The target is a C_GCAxxG_C_C family protein from a Chloroflexota bacterium.

Target sequence: MIAGGDHYLNPIPEVLVKASCPLGGGIGGCREDVCGLVTGGILIMGAIWGRTSPDEDDKPLYELARRFRQYFIDRFDTSVCDPIRKSFPESEKPCAPLVEDATRLLITMIEEAAQDEPFRSKKK

Starting binder: SDLREDFQELVDEYDFSPSVVEALERLLERALSPENPDDKKAVIGAAVFLLMALEFLDDDDDDREAREAAKEFLRRLIRYVEEN

Every structure and binding effect described here was computed, not measured.

The first step combined E22R and A46D in the binder, and the computed result was much weaker binding. No reliable pose emerged. E22 had lain against the target's like-charged E100, and A46 against its I107. Pressing aspartate onto that hydrophobic side chain was plausibly costly, though neither substitution was tested alone.

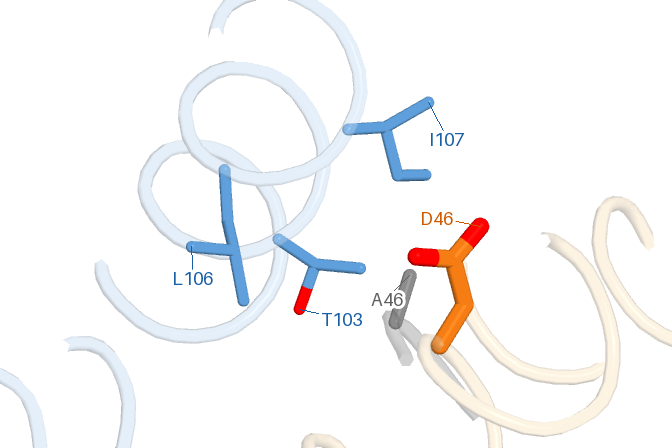
A46D near target T103, L106 and I107, with the old side chain gray, the new one orange and target residues blue. Throughout, dashed lines are the polar contacts of just the one model drawn; the text follows the consensus of the predictions, so the two can differ.

The next step brought P18H, K41W and F56I, which were predicted to be highly detrimental. P18 had made no steady contact, K41 had grazed target I48, W49 and I110, and F56 had covered target S20, L23, G24 and G36. Without a trustworthy pose, the new contacts could not be read, and the cause stayed open.

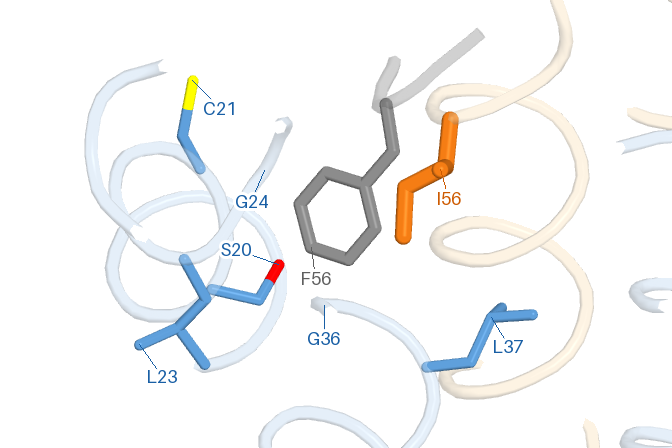
F56I with target S20, L23, G24 and G36.

The bottom line on D39E with F49Y was essentially unaffected binding in the model. Tyrosine kept the phenylalanine's place among target L37, G40, G41, A102, T103 and L106, reached target I44, and hydrogen-bonded to the L37 backbone. E39 no longer sat near the target's like-charged E111. Elsewhere, binder R75 gained a salt bridge to target E14 while binder R26 lost one to target E100. The starting binder remained the working design.

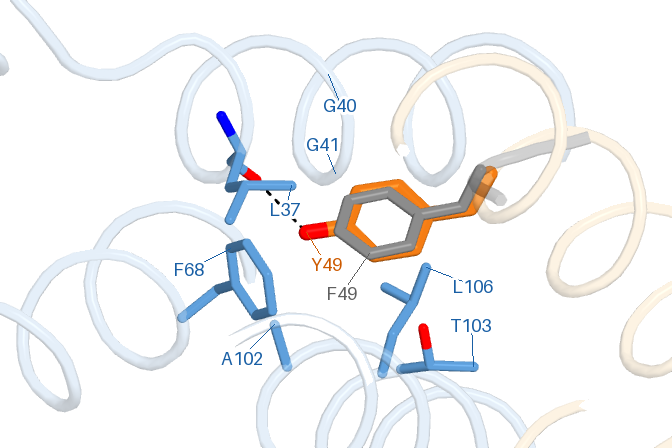
F49Y among target L37, G40, G41, A102, T103 and L106.

For A23G with R26Q, the predicted outcome was a loss of affinity. Glycine scarcely reached target E100, where alanine had packed, and glutamine gave up the arginine's salt bridge to it. Binder S19 and E22 also lost their packing, suggesting that the second helix had loosened against the target.

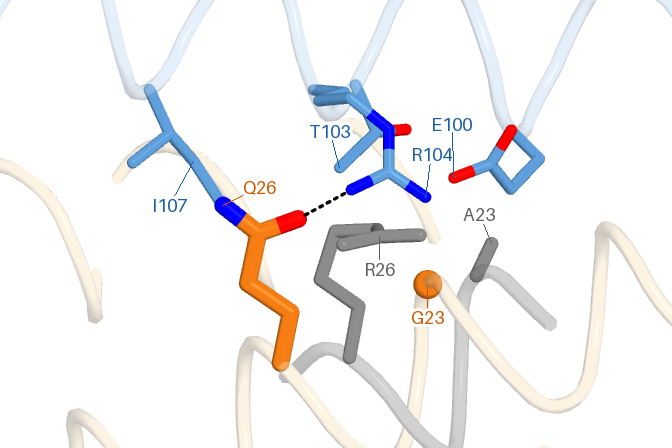
R26Q and A23G near target E100, R104 and I107.

D38W and K41Q together gave weaker computed binding. Tryptophan settled against target A114 and K123, where aspartate had only brushed A114, while glutamine retained just a glancing contact with target I48. Any benefit from the large ring may have been outweighed by removing two charges or shortening residue 41.

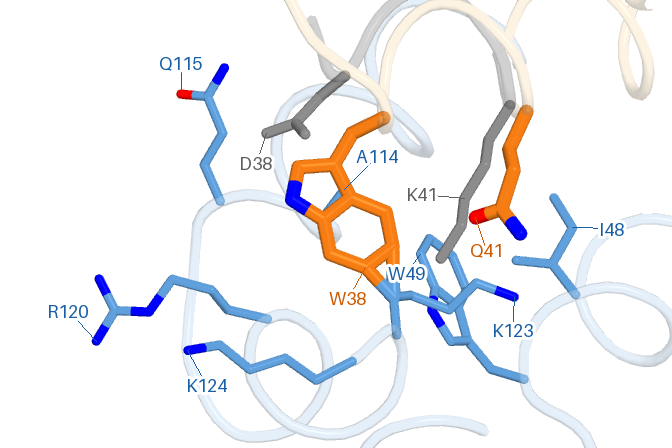
D38W and K41Q near target I48, W49, A114 and K123.

As far as predicted binding went, K41R was beneficial. Where lysine had only skimmed the surface, arginine packed against target I48 and K123, probably helped by its reach and broad, flat tip. Binder R75 also paired with target E14, and D39 moved clear of target E111, although similar shifts had brought no net gain earlier. K41R entered the working design.

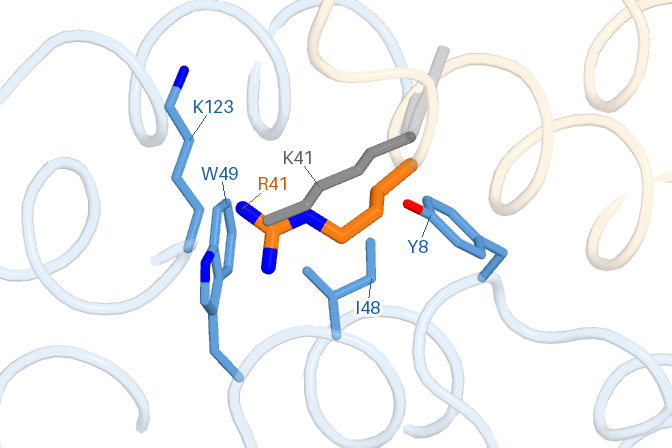
K41R with target Y8, I48, W49 and K123.

A23V, R26E and F49Y came next, and the modelled verdict was improved binding. Valine extended the alanine's packing from target E100 to T103. Reversing the charge at position 26 traded a salt bridge with target E100 for one with R104, previously an unfavorably like-charged neighbor. Tyrosine again bonded to the target's L37 backbone. Binder S19 gained a hydrogen bond to target E100 and E22 a salt bridge to R104, while the R75 bridge disappeared. All three substitutions were carried forward, with the credit undivided.

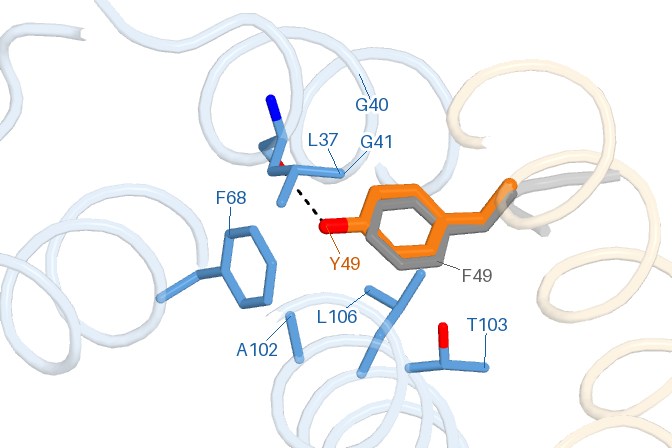
F49Y beside target L37, G40, G41, F68 and L106.

The prediction for V20I with E22S was a gain of affinity. Valine had made no lasting contact, whereas the larger isoleucine reached target A96 and V99. Glutamate had bridged to target R104 while sitting near the negative E100, and neutral serine hydrogen-bonded to both. Added hydrophobic packing and relief of repulsion could each have helped, and the working design took both substitutions.

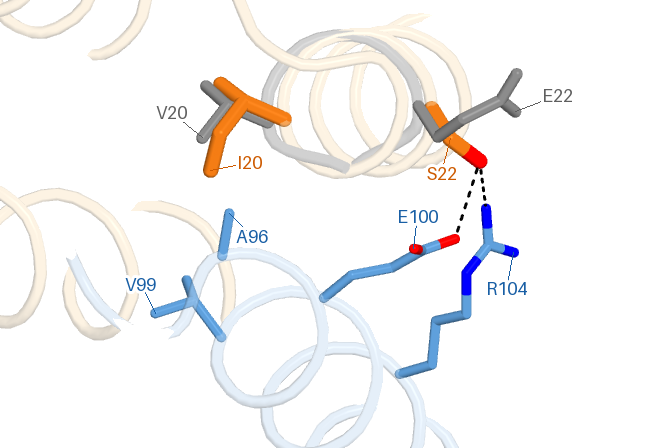
E22S and V20I with target A96, V99, E100 and R104.

Computed binding was about the same after F56M. Methionine kept the contacts with target S20, G24 and G36 but missed L23, so this patch apparently did not require an aromatic ring. The working design retained F56.

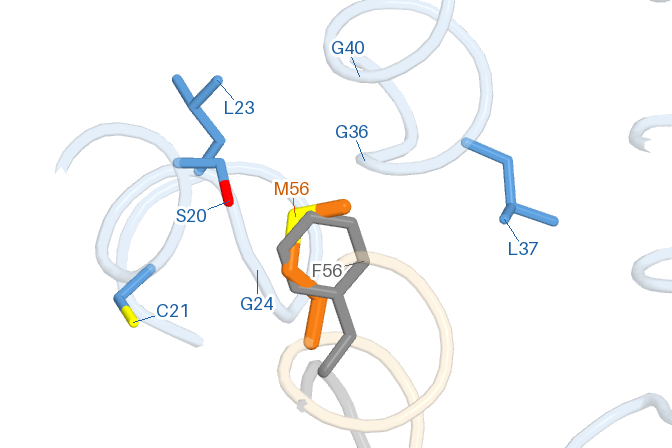
F56M near target S20, L23, G24 and G36.

F56G with L57M was also predicted to be neutral. Glycine lost all of the phenylalanine's steady contacts, methionine packed on target P94 where leucine had barely reached, and binder M52 picked up target V17. Either these gains compensated or F56 contributed less than its size suggested. Neither substitution was kept.

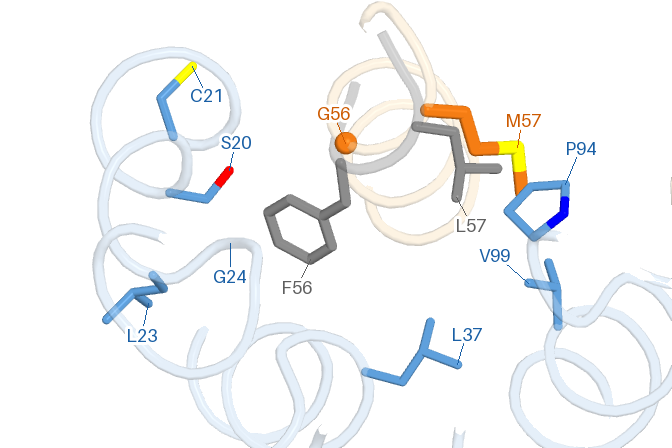
F56G and L57M near target S20, L23, G24 and P94.

The upshot of R30S, V48L and A53L was far poorer predicted binding. The binder adopted a different pose. Residue 30 left target I107 and its salt bridge with E111 for I27. Residue 48 moved from target L9, P13, L16 and I44 to R104, and residue 53 from target V99 to I12 and I44. The two larger side chains may have crowded the original fit, though the lost salt bridge could also have mattered.

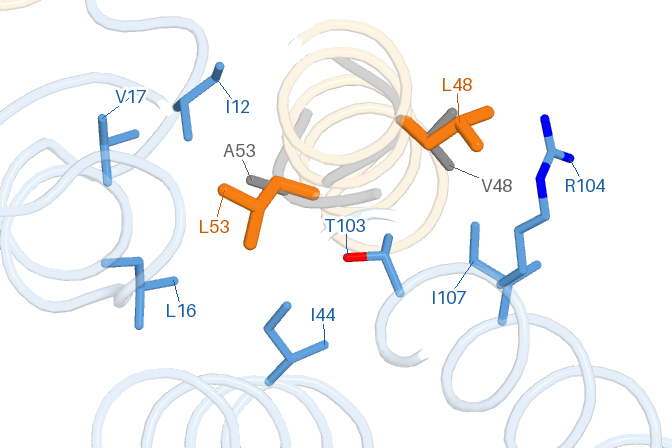
V48L and A53L with the previous binder overlaid, near target I12, L16, I44 and R104.

V48E with E82I led to a predicted loss of affinity. Glutamate abandoned the valine's hydrophobic patch for target P11 and I12, hydrogen-bonding to the I12 backbone. Residue 82 shifted from target Y8 to P11. Binder D38, K40 and R41 found new contacts nearby, but K40 and I44 lost target Y8, and L51 lost target V17. A charge at position 48 probably suited the nonpolar patch poorly.

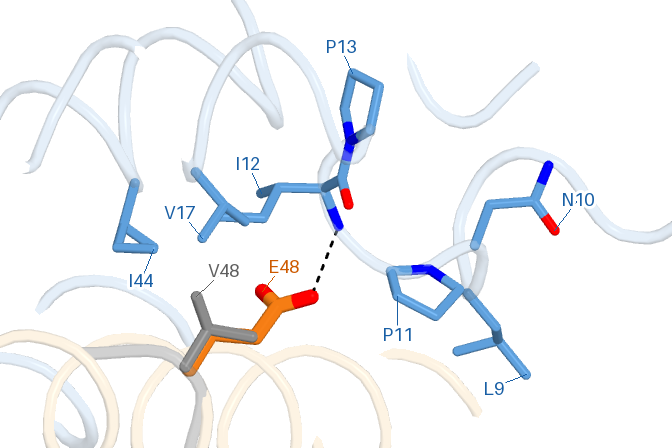
V48E with target L9, P11, I12, P13 and I44.

R30K left computed binding essentially unaltered. Like arginine, lysine lay along target I107 and formed a salt bridge with E111, suggesting that either long, positive side chain could serve. R30 stayed.

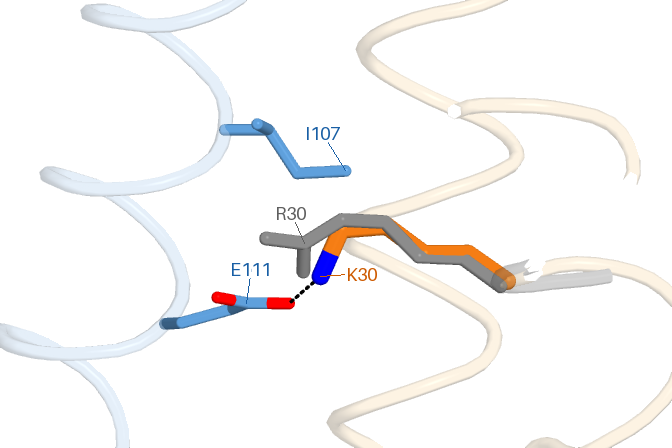
R30K with target I107 and E111.

In the model, P37I, Y49Q and L50K together were strongly detrimental to binding, and no dependable pose was found. P37 had only grazed target Y8, and L50 target V99 and T103, whereas Y49 had filled a largely hydrophobic pocket. Losing that ring was a likely cause, though lysine could also have disturbed the binder's own packing.

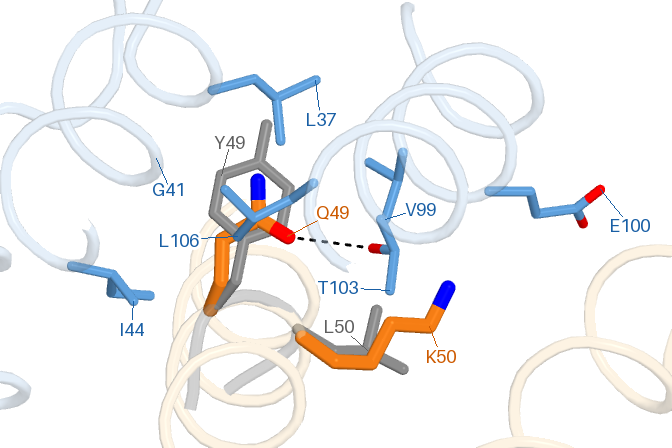
Y49Q and L50K near target L37, G41, V99, T103 and L106.

The bottom line on L57I was no appreciable change in predicted binding. A faint contact with target P94 gave way to packing on V99, so the position seemed tolerant of similar hydrophobic shapes. L57 was retained.

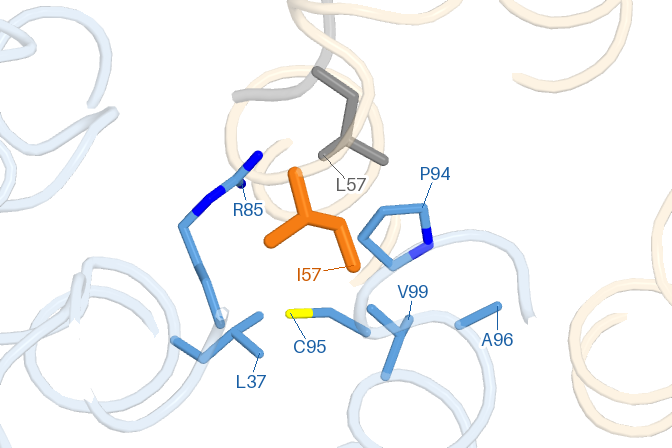
L57I near target P94, A96 and V99.

For Y49F, the predicted outcome was lower affinity. The ring touched the same pocket residues, but the hydrogen bond to the target's L37 backbone vanished, and binder K40, R41 and I44 lost their packing on target Y8. This single substitution suggested that the hydroxyl mattered in the working design, even though tyrosine had shown no net benefit alongside D39E in the starting binder. Y49 stayed.

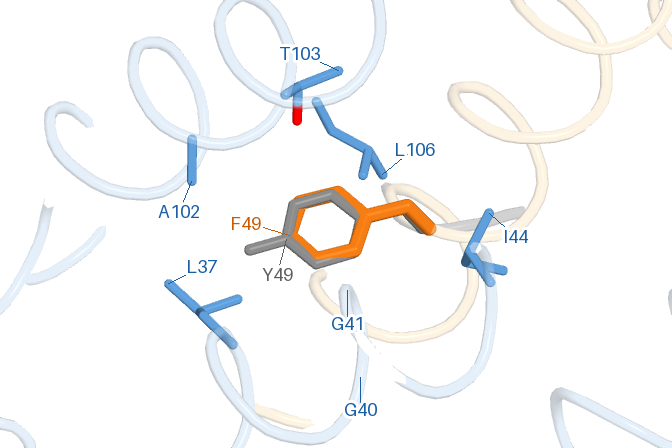
Y49F among target L37, G40, G41, I44 and L106.

With L51M, binding was computed to be about the same. Both side chains rested on target V17, which seemed to accept either hydrophobic partner, and the working design kept leucine.

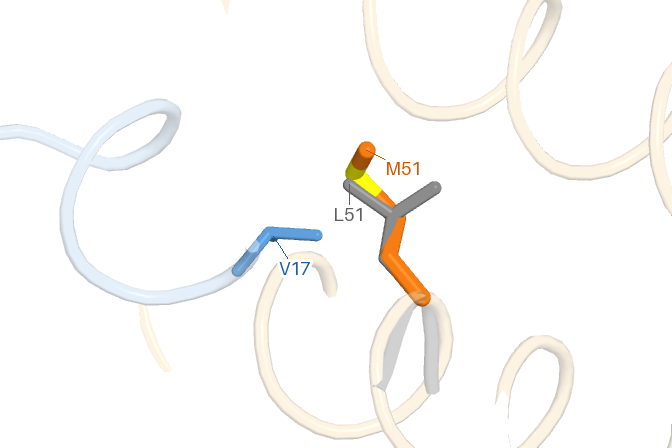
L51M beside target V17.

R41K with A42Y was predicted to be detrimental. Lysine only brushed target L9 and I48, losing the arginine's packing on Y8 and I48. Tyrosine kept the alanine's contacts with target I110 and E111 and added I48, W49 and A114, but left I107. Binder D38, V48 and E82 also lost packing. The bulky ring may have displaced its neighbors, and undoing K41R probably hurt too, so neither substitution was kept.

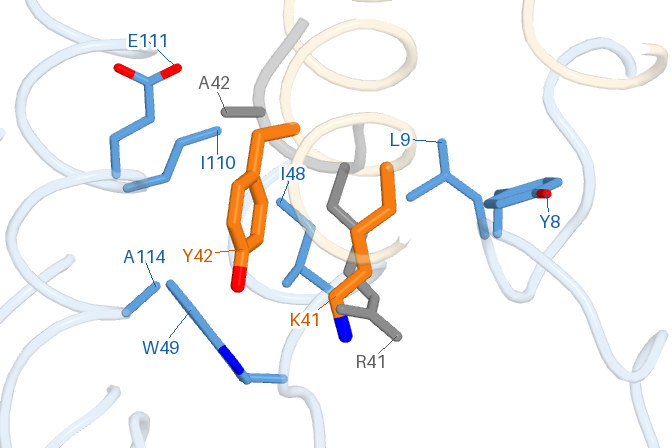
A42Y and R41K near target Y8, I48, W49, I110 and E111.

The best design overall carried V20I, E22S, A23V, R26E, K41R and F49Y. It had a confidently modelled interface and was predicted to bind far better than the starting binder.

Final binder: SDLREDFQELVDEYDFSPSIVSVLEELLERALSPENPDDKRAVIGAAVYLLMALEFLDDDDDDREAREAAKEFLRRLIRYVEEN

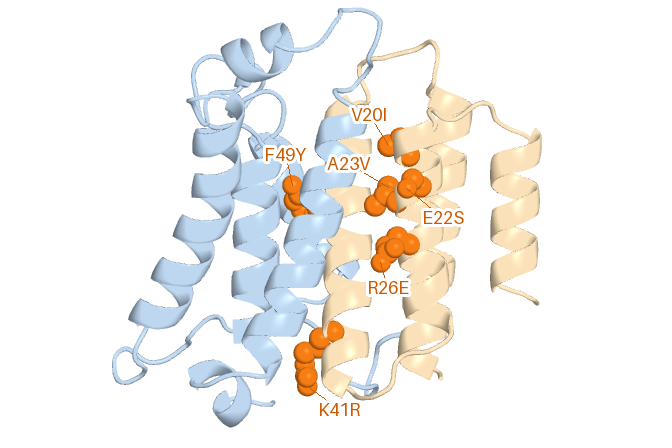
The final complex, with the target pale blue, the binder pale orange and the substituted side chains as orange spheres.

For this target, the predictions favored a hydrophobic center on the binder's third helix. Tyrosine at 49 filled the pocket and bonded to the target's L37 backbone, flanked by V48 and M52 against the target's L16 and I44. Arginine at 41 was preferred to lysine beside target Y8 and I48. On the second helix, the favored combination placed I20 and V23 against the target's A96 to T103 stretch, neutral S22 between target E100 and R104, acidic E26 opposite R104, and arginine or lysine at 30 opposite E111.

Binder positions 51, 56 and 57 tolerated some hydrophobic exchanges. The predictions argued against charge at 46 or 48, extra bulk at 42, 48 or 53, glycine at 23, and losing the ring at 49, although each of those warnings came from a step with several substitutions.